The surface our binder covers is a stretch of beta strands and the loops beside them, on a DUF4625 domain-containing protein from a Chitinophagaceae bacterium. We start with a 65-residue minibinder, two helices joined by a loop.

Here is the target: MKRITSLSIAALLSCAACTKHPGDALEPATAEATLVFAQPLAGAVYQRGDSVRIAATAIAPATIHGYDVEIHAVGDTTRLFYTHVHDHNDTLLVRQAWADTLSTARNLEVQVTLVLDHEGTQLKRSVAFRSE

And here is the starting binder: QGQNQQQYQYAYYQYQRQLRLLRRLLRQMRAPDARYYYDEENVRELEQNERRVERRLRRLRRALQ

Structure prediction before any mutation:
């Protein structure tokens, strides 16, 4: 096994640092987007027939162009619930409710997808919960 | 040139706004009566994002000198 000398890589990075764009200025603004769930809490257990509240906060350094909310069983891509919300703001409050109409107990996942720009950049976050 | 300076300035203001919003959310999650809505993993992620944004602002401030 031959060893790669790290000094050569460091020299190249020093030359790149001499450009007009410091390293952090080259990252897309969307890299710093945040999405945090308040509900459901991870591992929360609901009874079938419950209304499951979905509550989350999104914060980004640029305008968010909307979001999707979907629910599916763990390991399954079939959407038990889906909605898209058009909203344009750098801070969004996700508020949705799903009536749990399942006939059998299941492990579930809610996923929120933020649309961060017009080029298809997204941030996805999921929380697992259970319906009994 | 001038377009680059404007891009850095816009980014700086946007990250400043994001930092204020992150800090406000963290204060709400840390309030004594917020334990019911509290998720420690989410708090840690927000704290990491707060530090990342602070680092980004320091780098942008240097680029604007």
């Amino acid at each position: 096994m031959k060893r790669i000398t790290s000094l050569s890589i460091a020299a190249l990075l020093s030359c790149a640092a001499c450009t007009k764009h410091p390293g952090d200025a080259l990252e897309p603004a969307t890299a710093e987007a945040t999405l945090v769930f308040a509900q459901p809490l991870a591992g929360a257990v609901y009874q079938r027939g419950d209304s499951v509240r979905i509550a989350a906060t999104a914060i980004a350094p640029a305008t968010i162009h909307g979001y999707d909310v979907e629910i599916h069983a763990v390991g399954d891509t079939t959407r038990l619930f889906y909605t898209h919300v058009h909203d344009h703001n750098d801070t969004l409050l996700v508020r949705q409710a799903w009536a749990d109409t399942l006939s059998t107990a299941r492990n579930l996942e809610v996923q929120v997808t933020l649309v961060l720009d017009h080029e298809g950049t997204q941030l996805k976050r999921s929380v697992a919960f259970r319906s009994e | 040139q001038g377009q680059n300076q404007q891009q850095y300035q816009y980014a700086y203001y946007q990250y400043q706004r994001q930092l204020r919003l992150l800090r406000r959310l963290l204060r709400q999650m840390r309030a004594p009566d917020a334990r019911y809505y509290y998720d420690e993993e989410n708090v840690r992620e927000l704290e990491q994002n707060e530090r990342r944004v602070e680092r980004r602002l320091r780098r942008l401030r240097r680029a604007l000198q």

On the target, the strands contribute residues such as T34, V36, A38 and I59, and the loops such as L26, E27, E32, P61 and D90. Every structure and every effect on binding here is computed, not measured. We compare each candidate with the baseline, the best design so far. Mutations are always in the binder.

Assuming the binder acquires L21Q/Y36L, the complex is predicted to be more stable. The starting design cannot be placed reliably on the target, but this one can. Q21, in the first helix, rests against the target's I59, while L36, in the loop, makes no lasting contact. That points toward glutamine, but the mutations arrive together and neither can claim the credit. Both enter the baseline.

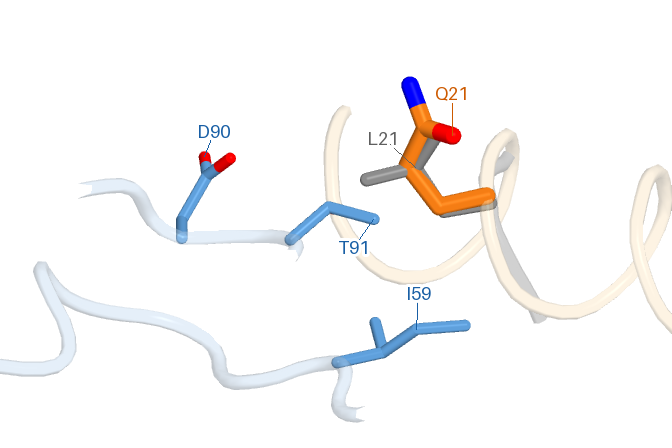
L21Q near the target's I59, D90 and T91, with the old side chain in gray, the new in orange and target residues in blue. Dashes in these pictures mark polar contacts in a single prediction; some don't hold up in repeat predictions, and the text doesn't count them.

Next is E45F, a predicted step back from the baseline. E45, in the second helix, forms a salt bridge with the target's R125. Phenylalanine has no charge to offer that arginine, which may be why the binder no longer finds a reliable position. We keep glutamate.

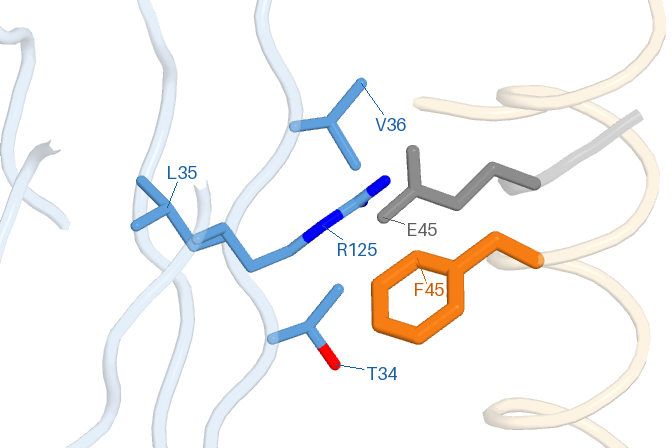
E45F beside the target's T34, L35, V36 and R125.

With R59K, predicted binding is about the same. R59, in the second helix, only grazes the target's D24, and lysine has no persistent partner. The binder shifts, bringing its R52 and R56 against the target's E32. One marginal positive side chain seems about as useful as another, and the baseline stands.

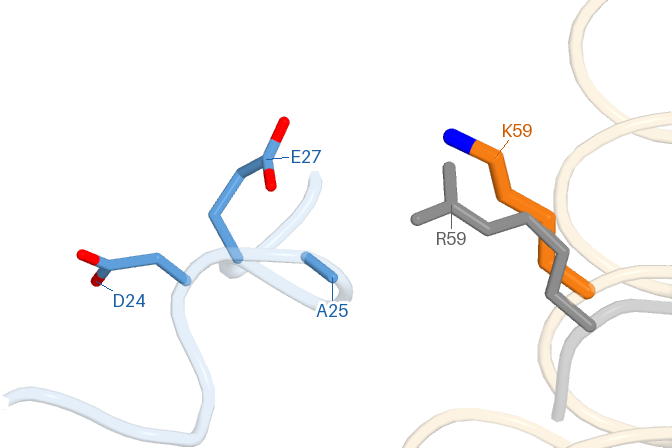
R59K with the target's D24, A25 and E27.

What happens with L22F? Predicted binding goes down. L22, in the first helix, nestles against the target's T34 and I59, and with phenylalanine the placement becomes uncertain. The space between those branched strand residues probably suits leucine better than a broad, rigid ring. Leucine stays.

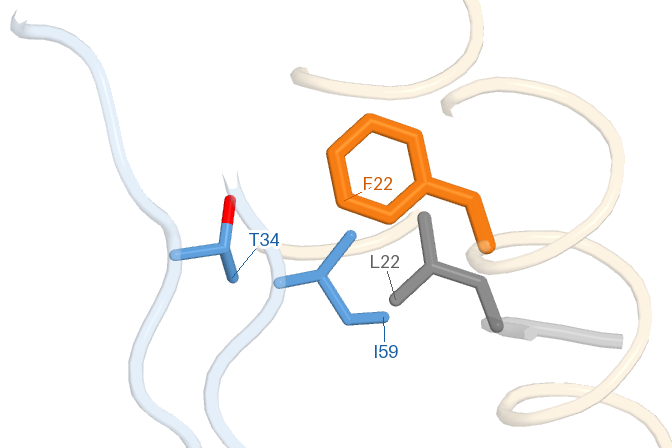
L22F next to the target's T34 and I59.

If the binder takes on Y37D/L46D, the modelled complex is far less stable. Y37, in the loop, brushes the target's A38 and L41, and L46, in the second helix, lies against its T34 and V36. With the aspartates, no dependable arrangement emerges. Burying a charge where leucine meets valine is a plausible cost, though we cannot separate the mutations. We drop both.

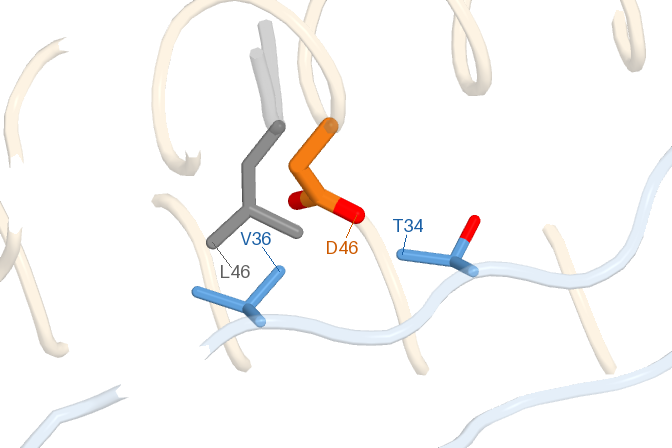
L46D facing the target's T34 and V36.

The candidate Q14M/L60I brings essentially no predicted change from the baseline. Q14, in the first helix, skims the target's P61, and methionine reaches A62 and D90 too, just as lightly. In the second helix, isoleucine leans on the target's A25 as leucine does. Such similar contacts fit the similar outcome, and we carry neither forward.

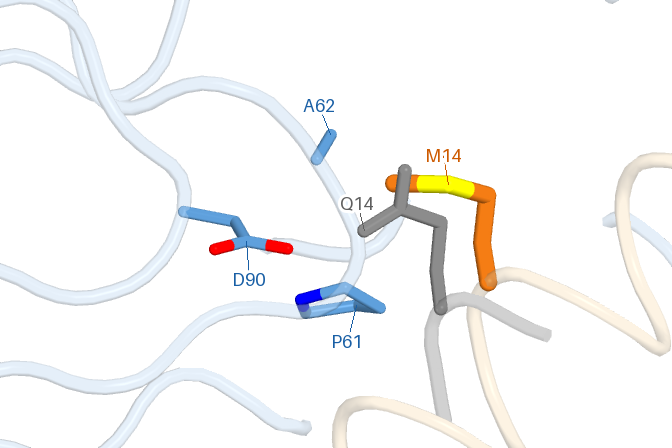
Q14M near the target's P61, A62 and D90.

In the R56F mutant, predicted binding is diminished. R56, in the second helix, lies along the target's A25 and E27 and makes salt bridges to E27 and E32. With phenylalanine, the binder has no well-defined seat. This acidic loop appears to want a positive partner, so we leave the baseline alone.

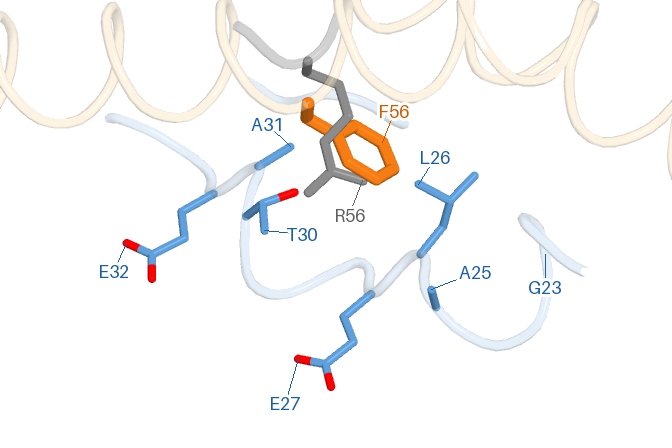
R56F beside the target loop that carries A25, E27 and E32.

With Q14H, predicted binding falls sharply. Glutamine has only its faint contact with the target's P61, yet histidine leaves the whole placement in doubt. The contacts do not explain so large an effect. Since methionine is tolerated in its paired candidate, perhaps a flexible chain fits here where a ring does not. We keep Q14.

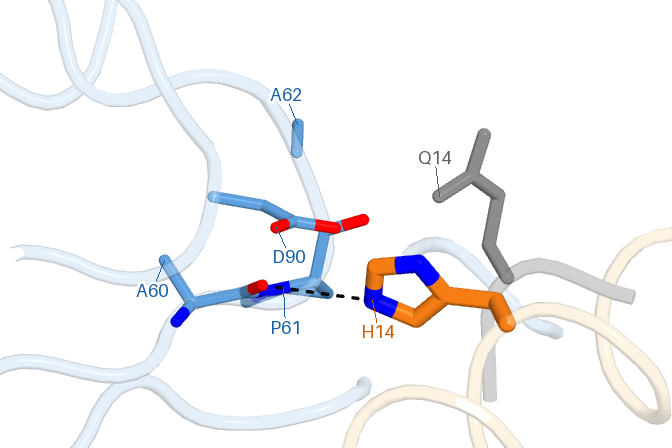
Q14H with the target's A60, P61, A62 and D90.

Give the binder Q21R, and the complex is expected to be less stable. Glutamine sits against the target's I59, whereas the arginine version cannot be positioned with confidence. The target's D90 is nearby, but we have no evidence of a salt bridge. A long, charged side chain may fit poorly beside isoleucine, and Q21 remains.

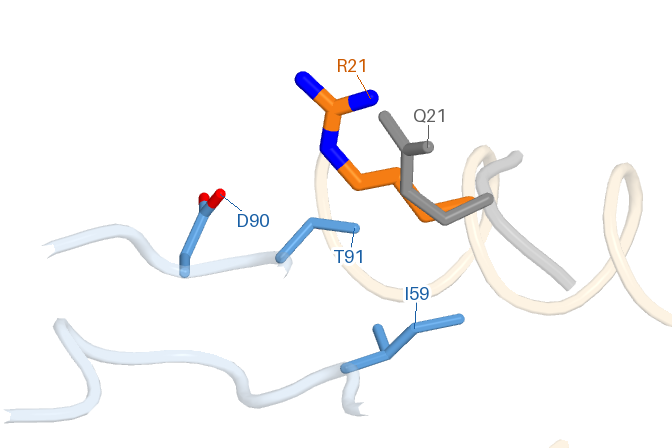
Q21R near the target's I59, D90 and T91.

Now M29R, which is predicted to fall behind the baseline. M29, in the first helix, lightly touches the target's V36, and with arginine no trustworthy binding mode appears. Valine offers nothing to a charge, so a nonpolar neighbor probably suits it better. Methionine stays.

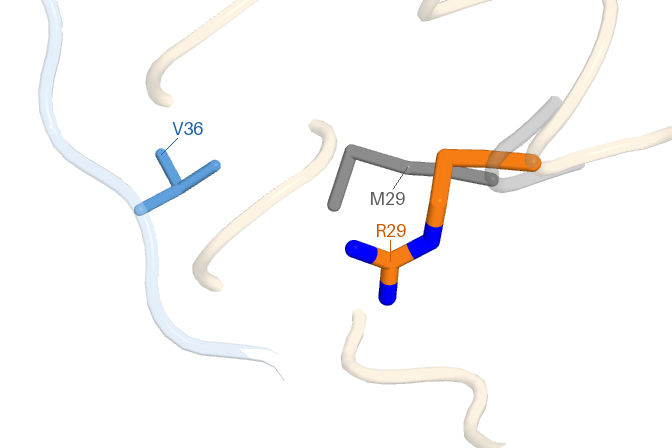
M29R opposite the target's V36.

For Q21V/N42Y, predicted binding is greatly reduced. In the baseline, Q21 meets the target's I59, while N42, in the second helix, rests on V36 and hydrogen-bonds to the backbone of F37. The double mutant has no convincing position. Valine might be too short and poorly suited to a helix, or tyrosine too bulky, but we cannot tell which matters. Neither is kept.

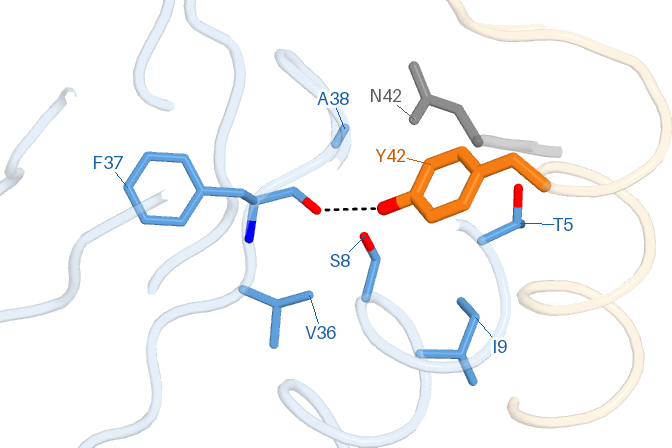
N42Y among target residues including V36, F37 and A38.

What does N42D do? Predicted binding goes up. Aspartate gives up asparagine's hydrogen bond to the target's F37 backbone and only grazes V36, while the binder's Y37 gains a contact with the target's Q39. Those changes alone hardly explain the gain, though they suggest the backbone bond is dispensable. Aspartate keeps the size and adds a negative charge, and it joins the baseline.

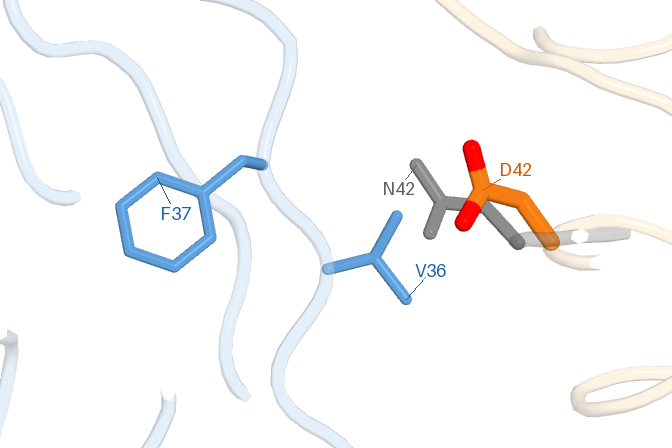
N42D beside the target's V36 and F37.

Assuming the binder acquires A34G/R56K, the complex is predicted to be far more stable. Binder position 34, in the loop, has no lasting target contact as alanine or glycine. K56 keeps the salt bridge to the target's E32 but loses arginine's bridge to E27 and its close packing with both. Elsewhere, the binder's M29 settles against the target's V36. Glycine may let the loop relax while lysine preserves the charge, but their shares are unknown. We carry both forward.

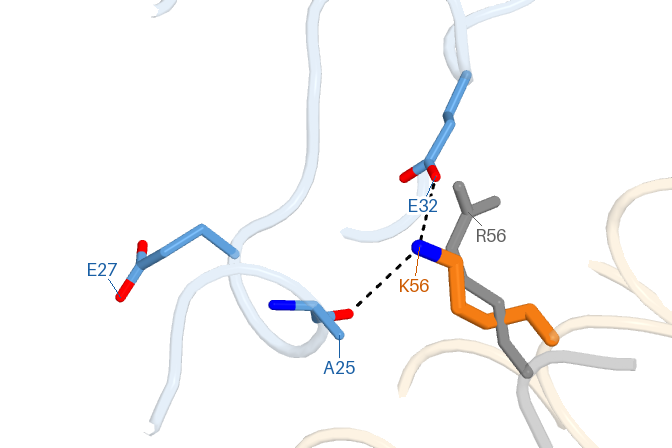
R56K with the target's A25, E27 and E32.

Then M29Y, a large predicted regression from this baseline. Methionine now lies firmly against the target's V36, and tyrosine leaves the binder without a reliable position. Taken with the arginine result, this suggests a spot for a slim nonpolar chain, with little tolerance for a charge or a bulky ring. We keep M29.

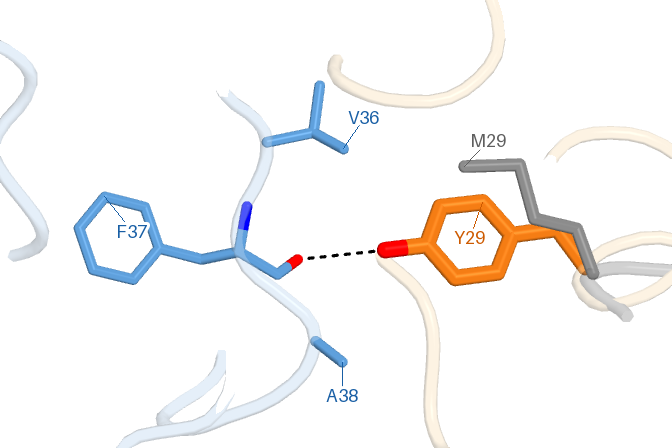
M29Y facing the target's V36, F37 and A38.

In the Y38W/D42E mutant, modelled binding is much diminished. In the baseline, the loop residue Y38 covers the target's V36 and A38, and D42 rests on V36 and forms a salt bridge with the target's R3. The mutant binds in a different orientation. Tryptophan keeps A38 and reaches A55, A56, L93 and R95, while glutamate merely brushes A38. A wider reach evidently need not mean a better fit, and we discard the pair.

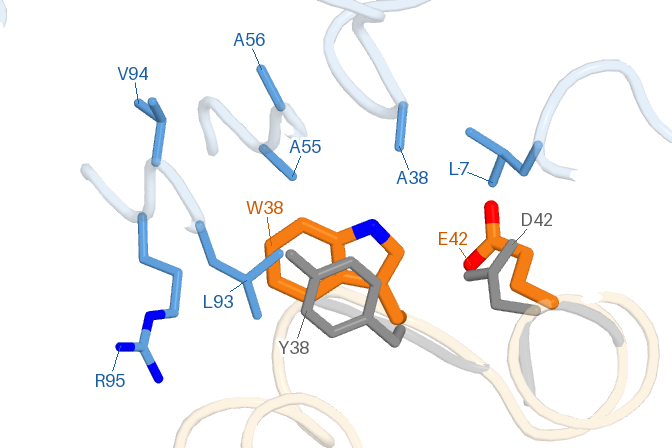
Y38W/D42E, with the old binder laid onto the new pose, near target residues including A38, A55, L93 and R95.

And D42E alone? Predicted binding drops steeply. Aspartate's contacts with the target's R3 and V36 give way to an uncertain placement. The charge is unchanged, so the extra methylene probably puts it in the wrong place or crowds the strand. This mutation could account for the previous loss, leaving tryptophan's own effect unknown. D42 stays.

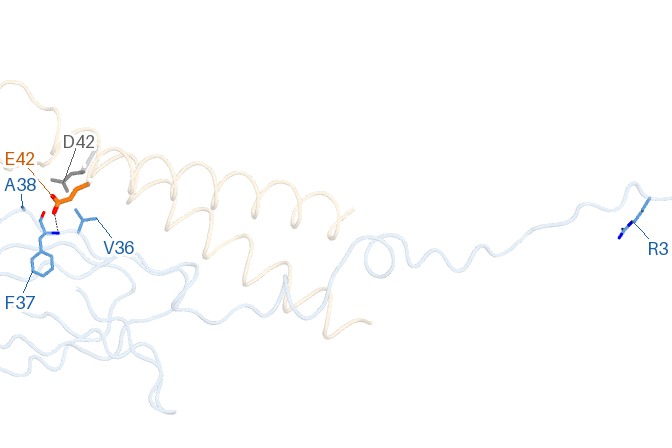
D42E with the target's R3, V36, F37 and A38.

If the binder takes on D39F, the complex is expected to be less stable. D39, in the loop, has no persistent target contact. Phenylalanine just reaches the target's Q39, with the binder in a different orientation. Aspartate may help shape the loop, but the contacts leave the cause open. The baseline holds.

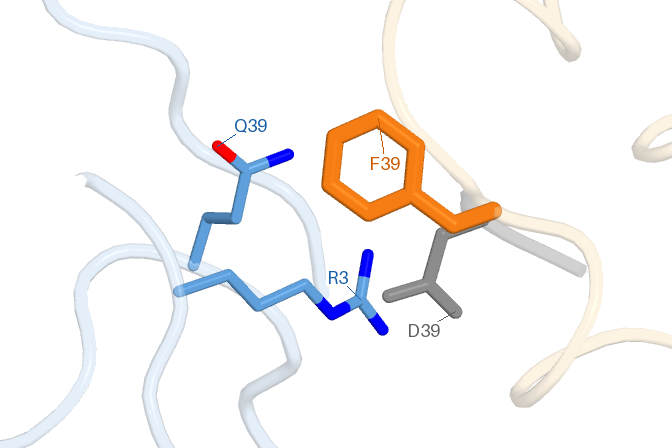
D39F, with the old binder laid onto the new pose, near the target's R3 and Q39.

Now Q18Y, a predicted improvement on the baseline. Q18, in the first helix, hydrogen-bonds to the backbone of the target's E32 and lies against A60 and P61. Tyrosine keeps those packing partners, adds I59, and hydrogen-bonds to T34 instead. The binder shifts, so its A11 meets the target's P28, while its L25 leaves I59 and its D42 leaves V36. A ring over a nonpolar patch, with a hydroxyl for the neighboring threonine, plausibly outweighs those losses. We keep it.

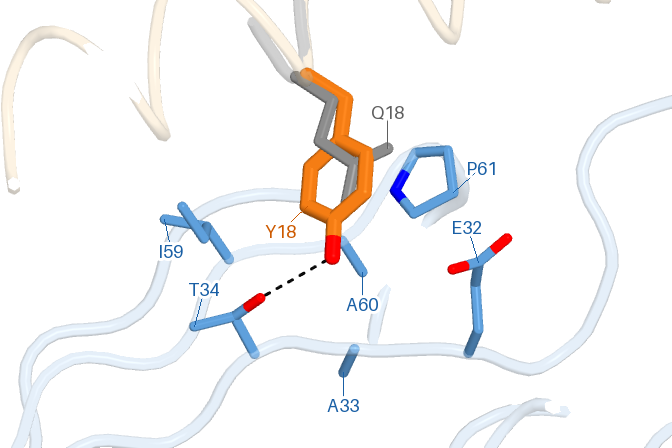
Q18Y among the target's E32, A33, T34, I59, A60 and P61.

That gives us the best design overall, Q18Y/L21Q/A34G/Y36L/N42D/R56K. It is predicted to bind far better than the start, and its interface is modelled with confidence.

Here is its sequence: QGQNQQQYQYAYYQYQRYLRQLRRLLRQMRAPDGRLYYDEEDVRELEQNERRVERKLRRLRRALQ

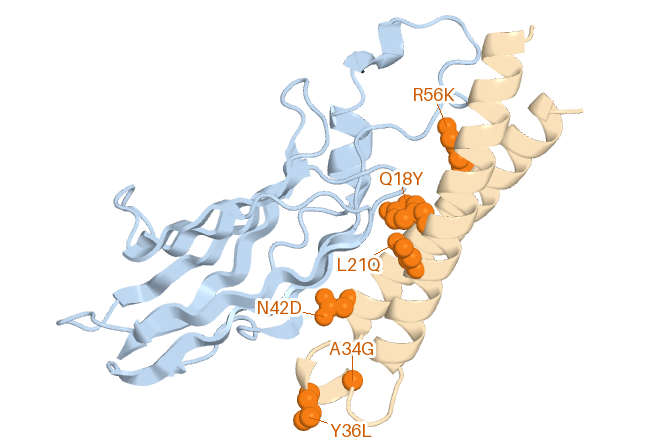
The whole final complex, with the target in pale blue, the binder in pale orange and side chains that differ from the start as orange spheres.

So what does this target want? On its strands, the predictions favor closely fitted, uncharged side chains. The binder's Y18, Q21 and L22 gather around the target's I59, its L22 and L46 meet T34, and its M29 and Y38 cover V36, with Y37 alongside on A38 and Q39. Hydrogen bonds from the binder's Y18 and N49 secure T34.

On the target's loops, they favor packing combined with complementary charge. The binder's Q7, Y8, A11, R59 and L60 cover the stretch from L26 to P28, and its Q14 and Y15 meet P61. The target's E32 takes a hydrogen bond from Y15 and a salt bridge from R52, and its D90 pairs with R17. Earlier baselines also support a positive residue at binder position 56, glutamate at 45 and the short aspartate at 42, although these are not among the final model's steady contacts.

The predictions argue against rings at binder positions 14, 22, 29, 39, 45 and 56, arginine at 21 or 29, and lengthening the acid at 42. Where they do favor adding a ring is position 18, where tyrosine finds both a nonpolar surface to cover and a partner for its hydroxyl.